# A nanobody against GlpE

The nanobody covers a patch of the bacterial thiosulfate sulfurtransferase GlpE where a helix runs into a proline-bearing loop, with charged and polar side chains alongside.

Target: MAKNHSPRFLEIVNSAKSRVPECTVQDVKSRRDKGEEFILIDVREDKEFNKGRIPGAIHLGKGIIERDVEQLVPDTSTLLILYCGGGFRSALAADNLQTMGYTNVISMDGGFSGWKSADYEIETE

Starting nanobody: QLQLVESGGGLVQAGGSMRLSCAASRNIDDDIVGWHRQAPGKQRELVAKIFRDGPNYADSVKGRFTISRDNTKNTVYLQMNSLKVEDTAVYYCAAVPRGSRDPYWGQGTQVTVSS

Backbone model:
Amino acid sequence: MAKNHSPRFLEIVNSAKSRVPECTVQDVKSRRDKGEEFILIDVREDKEFNKGRIPGAIHLGKGIIERDVEQLVPDTSTLLILYCGGGFRSALAADNLQTMGYTNVISMDGGFSGWKSADYEIETE
Amino acid sequence: QLQLVESGGGLVQAGGSMRLSCAASRNIDDDIVGWHRQAPGKQRELVAKIFRDGPNYADSVKGRFTISRDNTKNTVYLQMNSLKVEDTAVYYCAAVPRGSRDPYWGQGTQVTVSS
């Protein structure tokens, strides 16, 4: 069942999406299969991450990523791919990281839901 | 400081094809360039965007529209195939420089799809 988002939330997400590069779940899978270097960041809540995640993802919740990202990724040119459940929270986070000077940030459209729907490998525990 | 000029709009029969062009006054390789449309009585909506080699599309146009660019001409294209009456709108090109919150907009080009 697709989640209904409120109109005001969609407004800020669509605005962020106009400024943020996006990729598909298939693009991320392909990059991983090819051994490309990037940092994958799960911006979902703790409970969501603890139930399952994309293998190798670093967890930085949307509420804290702006505060904490520089300690984990001090090089602002590093390729960062952000995901959430569906690609909305991650677009907002990516927009903010761009304002902070991160020049290579991409939001994965479709998020963890799209990843699972494609039957790609997930990590639990 | 950036000017965008859309062209290629007009009248087309349903099922037909049309290509829109957005010519920029400077290099836009590092900008996020998008096509938006506004149908009568509706809000403007993002239809497609491209950053470097990465296109992204609204669900309503996936499989029918293709965004591309020619870096030698500072031009972004929207190829629209299998056009439907509901695709009728004014189409606007927008470019957002990296790190900017202020898009630059073209003046728009009318696309009318008749049945």

Every structure and binding outcome here comes from computation rather than experiment. Numbering is sequential along each chain, with no antibody scheme, and all mutations are in the nanobody.

## The polar contacts of CDR2 and CDR3

Problem 1. Would K49H, in CDR2, be preferred over the starting design for engaging the target?

Solution. No, the start is predicted to bind better. Its Lys49 hydrogen-bonds to the backbone of target Lys17 and Val20 and forms a salt bridge with Glu22. The variant has no reliable pose, but a short, mostly neutral histidine probably cannot do both jobs.

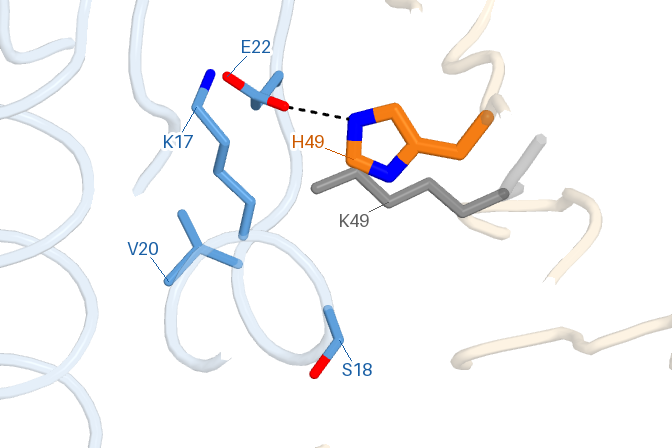
K49H near target Lys17, Val20 and Glu22, with the old side chain gray, the new one orange and target residues blue. Here and below, any dashes link polar atoms that lie close in one sampled model; the text goes by what most predictions agree on, which may be fewer bonds.

Problem 2. Assume R98S is introduced in CDR3. Is binding predicted to drop?

Solution. Yes, it is predicted to drop. Binder Arg98 hydrogen-bonds to target Gln98 and the Thr103 backbone. Serine may be too short to reach either, though its placement is uncertain.

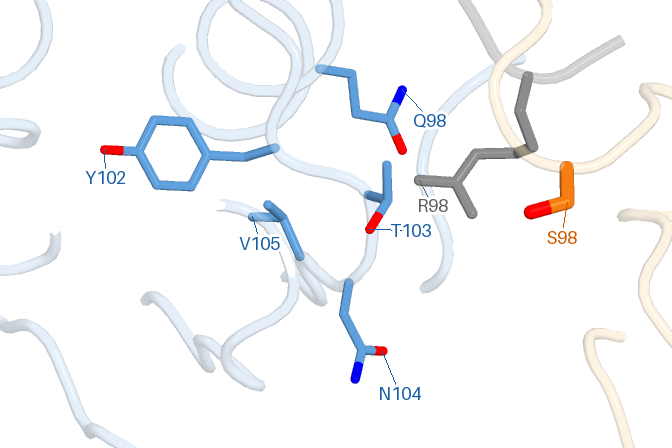
R98S near target Gln98 and Thr103.

Problem 3. Does R98H improve or worsen binding?

Solution. It improves predicted binding and is carried forward. Histidine gives up arginine's hydrogen bonds and only grazes target Pro21, Gln98 and Thr103, so the contacts do not explain the gain.

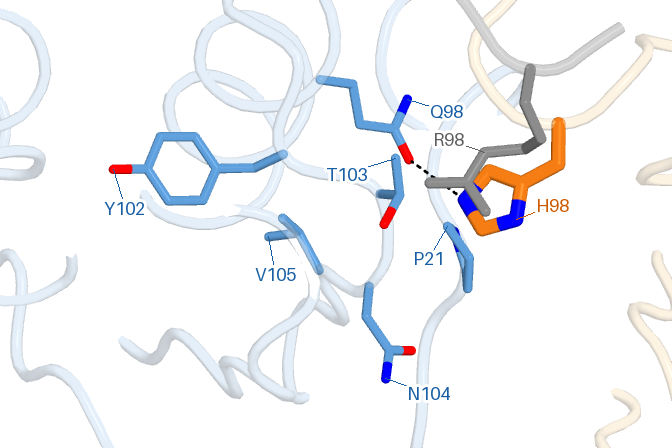
R98H near target Pro21, Gln98 and Thr103.

## Around target Arg19

Problem 4. How does R101K, in CDR3, bind compared with the best design so far?

Solution. It is predicted to bind more weakly. Binder Arg101 forms a salt bridge with target Asp95 and lies against Arg19 despite their like charges. Lysine keeps the charge but yields no dependable pose, suggesting that arginine's reach or flat guanidinium group matters.

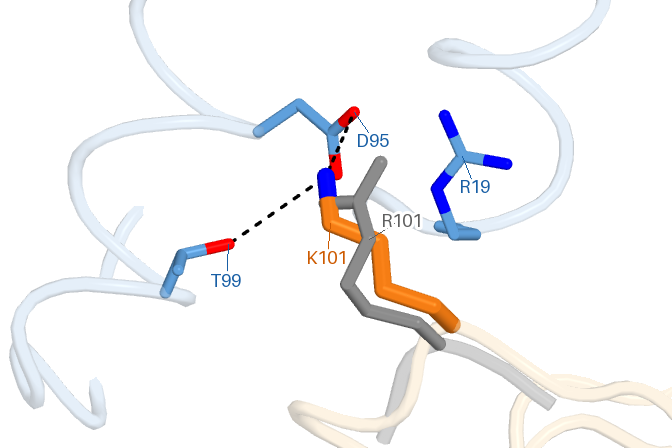
R101K near target Arg19 and Asp95.

Problem 5. Would a variant with I32V, V96Y and R101S be preferred?

Solution. No, the best design so far is predicted to bind far better. Its CDR1 Ile32 rests on target Arg19, Val20 and Pro21, while its Val96 brushes target Ser18 and Arg19. The variant cannot be placed reliably. Reduced packing, tyrosine's bulk or loss of the Arg101 salt bridge could each contribute.

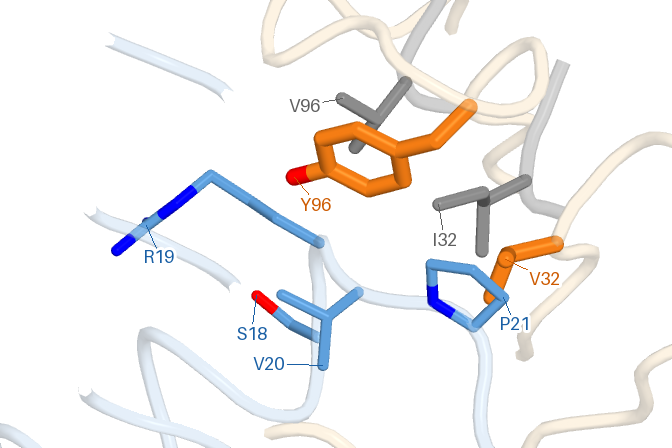
I32V and V96Y near target Ser18, Arg19, Val20 and Pro21.

Problem 6. Assume V96I is introduced alone. Is binding predicted to drop?

Solution. Yes, a drop is predicted. Isoleucine packs against target Arg19, which valine only skims, so the contacts leave the loss unexplained.

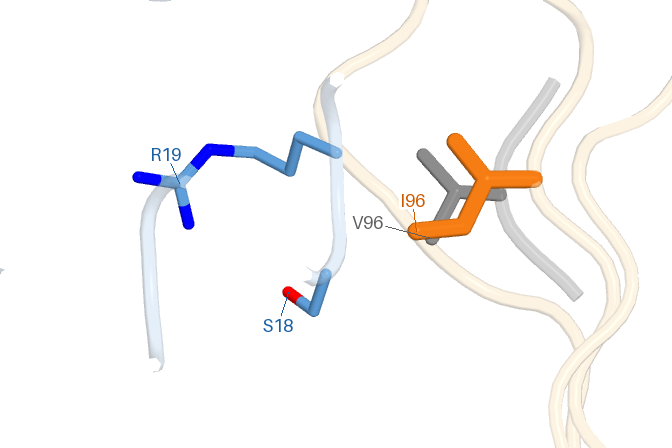
V96I near target Ser18 and Arg19.

Problem 7. Do N56S, Y57K and R101F together improve or worsen binding?

Solution. They greatly worsen predicted binding. Beforehand, binder Asn56 leans on target Glu22, and binder Tyr57 just reaches target Asp109. Afterwards the pose is uncertain. Phenylalanine cannot form the salt bridge to target Asp95, but its share of the loss is not isolated.

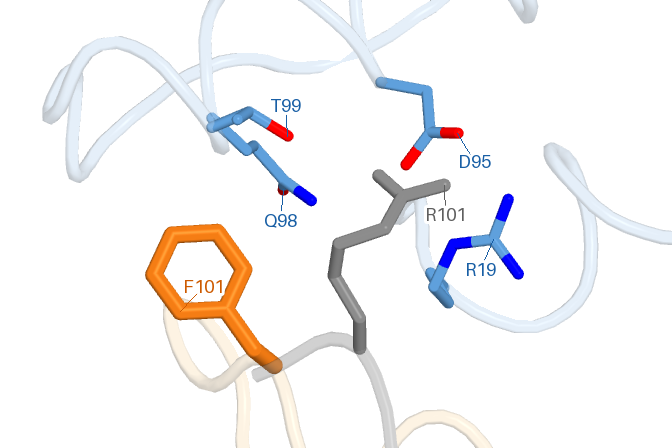
R101F near target Arg19 and Asp95.

Problem 8. How does a variant with I32R, K49W and Y57K compare with the best design so far?

Solution. It is expected to bind far more weakly. No trustworthy pose emerges. Plausibly, binder Arg32 repels target Arg19, while tryptophan cannot replace lysine's pairing with target Glu22.

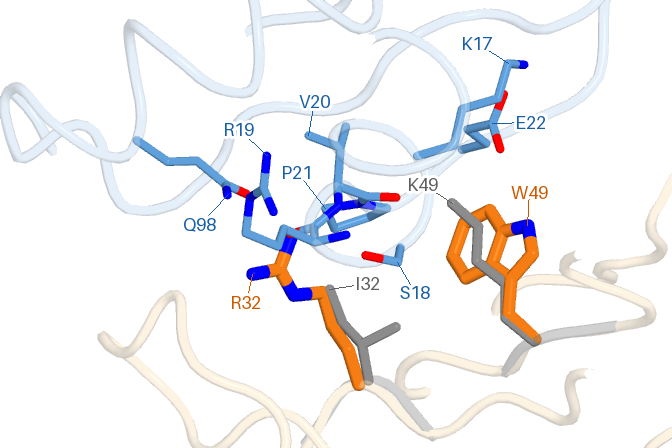
I32R and K49W laid onto the earlier design's pose, near target Lys17, Arg19 and Glu22.

Problem 9. Would I32F, N56T and R101D together be preferred?

Solution. No, the best design so far has much better predicted binding. Aspartate would put a negative charge near target Asp95, and the other mutations may disturb packing along target Arg19 to Glu22. Without a reliable pose, both ideas remain inferences.

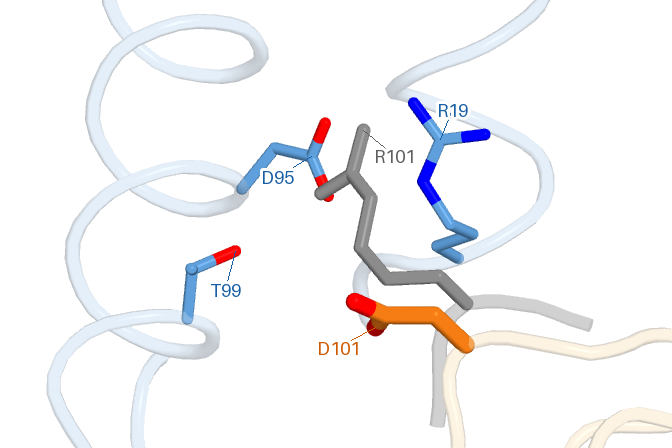
R101D laid onto the earlier design's pose, near target Arg19 and Asp95.

Problem 10. Assume R101Y is introduced alone. Is binding predicted to drop?

Solution. Yes, it is predicted to drop sharply. The variant's placement is unresolved, but tyrosine has no positive charge to offer target Asp95. Taken with R101K, this suggests the site favors both arginine's charge and its shape.

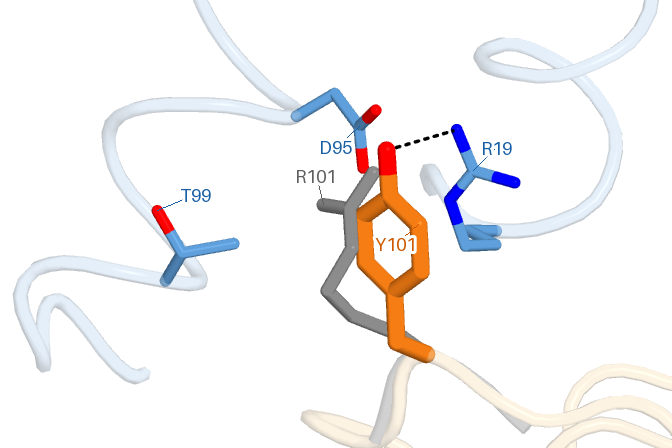
R101Y near target Arg19, Asp95 and Thr99.

Problem 11. Does S100Y, in CDR3, improve or worsen binding?

Solution. It makes predicted binding far worse. Binder Ser100 has only glancing contact with target Arg19, and the variant has no clear pose. So little contact hardly explains the loss, though the large ring might alter the loop's shape.

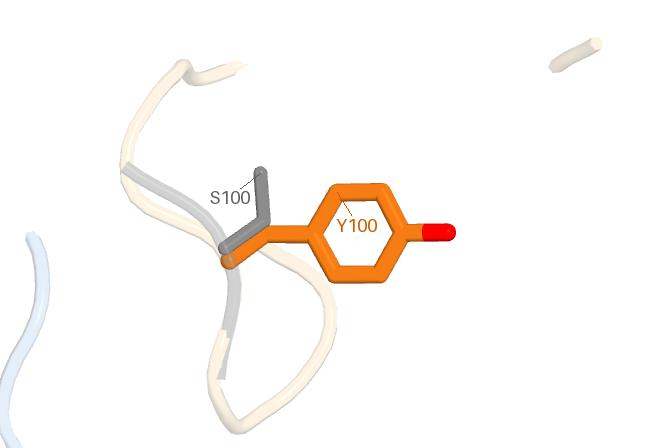
S100Y, with no target residue close enough to be drawn.

## CDR2 and its neighbouring loops

Problem 12. How does G54Y bind compared with the best design so far, which still carries only R98H?

Solution. It is predicted to bind more tightly and is kept. Glycine makes no lasting contact, whereas tyrosine packs against target Cys23, Arg31 and Ile106 and hydrogen-bonds to Arg31. A ring with a polar tip seems to suit this mixed surface. Elsewhere, binder Arg52 gains a hydrogen bond to target Asn104, binder Asp53 a salt bridge with target Arg31, and binder His98 packing against target Gln98.

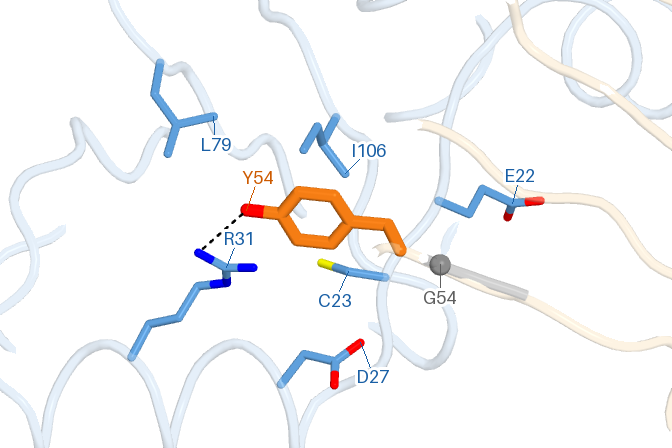
G54Y near target Cys23, Arg31 and Ile106.

Problem 13. Would adding I32L, Y57F and H98R be preferred?

Solution. Yes, predicted binding is far better, and all three are carried forward. Binder Leu32 covers target Arg19, Val20 and Pro21 as isoleucine does. Binder Phe57 grazes target Asp109, whereas tyrosine in the preceding design has no steady contact.

By now binder His98 packs against target Pro21, Gln98 and Thr103, and hydrogen-bonds to Gln98 and the Thr103 backbone. The restored arginine keeps most of this but shifts the backbone bond to target Arg19. Binder Phe51 also gains contact with target Ile106. No single mutation can take the credit, so arginine is not shown to beat histidine on its own.

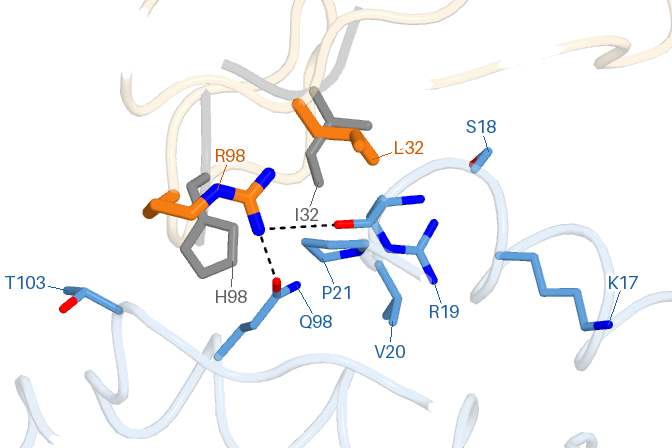
H98R and I32L near target Arg19, Pro21, Gln98 and Thr103.

## Facing target Pro21, Ile106 and Arg31

Problem 14. Assume F51H is introduced in CDR2. Is binding predicted to drop?

Solution. Yes, it is predicted to fall. Phenylalanine spans target Pro21 and Ile106, while the smaller, more polar histidine keeps only Pro21. Binder Leu32 also loses its packing against target Pro21, and binder Arg98 its hydrogen bond to target Gln98.

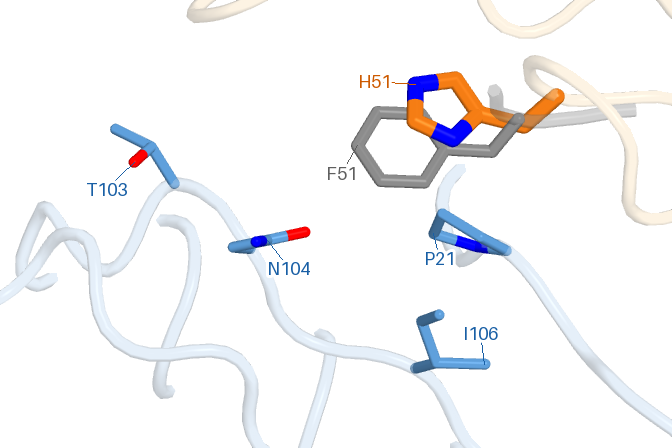
F51H near target Pro21 and Ile106.

Problem 15. Does F51R improve or worsen binding?

Solution. It worsens predicted binding. Arginine stays against target Pro21 and hydrogen-bonds to Gln98, but leaves Ile106. Binder Arg98 trades its bond to target Gln98 for one to the Thr103 backbone, binder Arg101 gains packing against target Thr99, and binder Arg52 loses its bond to target Asn104. The new contacts apparently do not repay those lost.

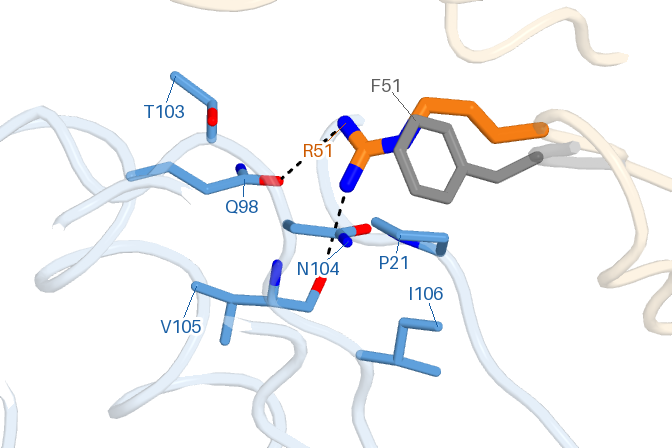
F51R near target Pro21, Gln98 and Ile106.

Problem 16. How does a variant with F51Y, D53K and S100F compare with the best design so far?

Solution. Its modelled binding is far weaker. Binder Tyr51 keeps target Pro21 but loses Ile106, and binder Phe100 loses serine's light touch on target Arg19. D53K replaces the salt bridge to target Arg31 with a like charge, probably a costly exchange, although the mutations are not separated. Hydrogen bonds to target Asn104 and Gln98 also vanish, while contacts with Asp27 and the Thr103 backbone appear.

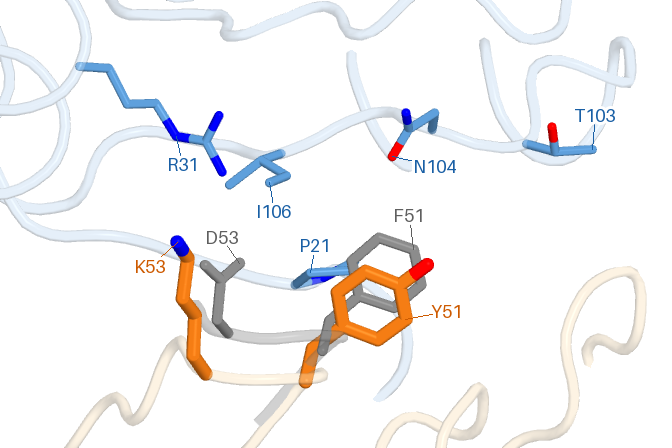
F51Y and D53K near target Pro21, Arg31 and Ile106.

Problem 17. Would D53L be preferred for engaging the target?

Solution. No, the best design so far is predicted to bind better. Its Asp53 holds target Arg31 through a salt bridge and a backbone hydrogen bond, while leucine makes no steady contact. Losing the acid appears costly even without adding repulsion.

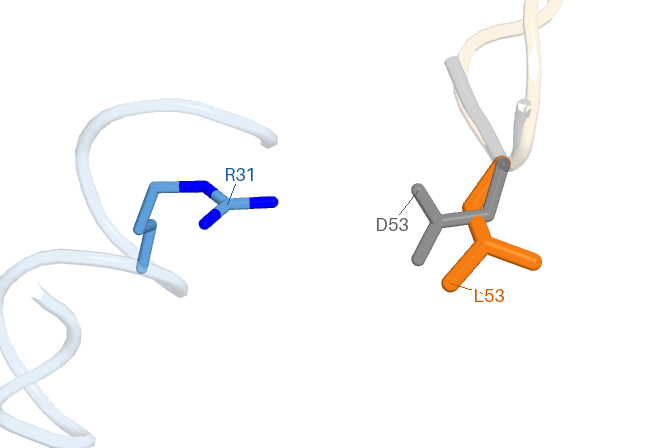
D53L near target Arg31.

## The whole interface

The best design overall comes from trial 13. It differs from the start by I32L, G54Y and Y57F and is predicted to bind far better, with a confidently modelled interface.

Final nanobody: QLQLVESGGGLVQAGGSMRLSCAASRNIDDDLVGWHRQAPGKQRELVAKIFRDYPNFADSVKGRFTISRDNTKNTVYLQMNSLKVEDTAVYYCAAVPRGSRDPYWGQGTQVTVSS

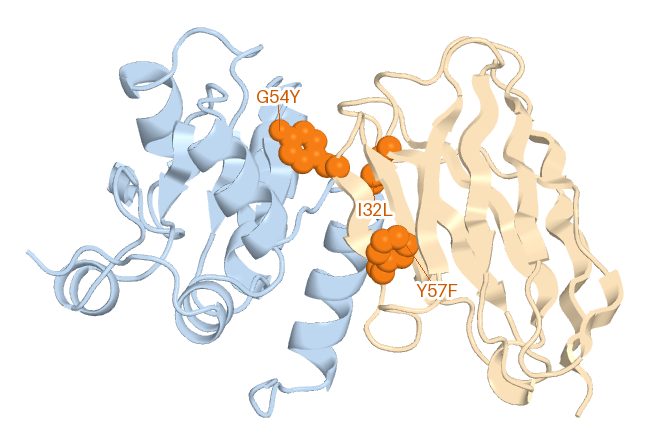
The final complex, with the target pale blue, the binder pale orange and the side chains changed by I32L, G54Y and Y57F as orange spheres.

Along target Lys17 to Glu22, the predictions favor an aliphatic side chain such as leucine at binder position 32, and lysine at 49 to engage the backbone and the acid. In CDR3 they favor arginine at 101, opposite target Asp95. Binder position 98 accepts histidine or arginine, while serine fares worse.

In CDR2, the predictions favor Phe51 across target Pro21 and Ile106, Asp53 paired with target Arg31, and Tyr54 against target Cys23, Arg31 and Ile106. Polar contacts complete the modelled interface: binder Arg52 bonds to target Asn104, while binder Asn56 and framework Lys62 engage target Asp109.

The predictions argue against replacing binder Lys49 or Arg101, enlarging positions 96 or 100, making position 51 more polar, or removing the negative charge at 53.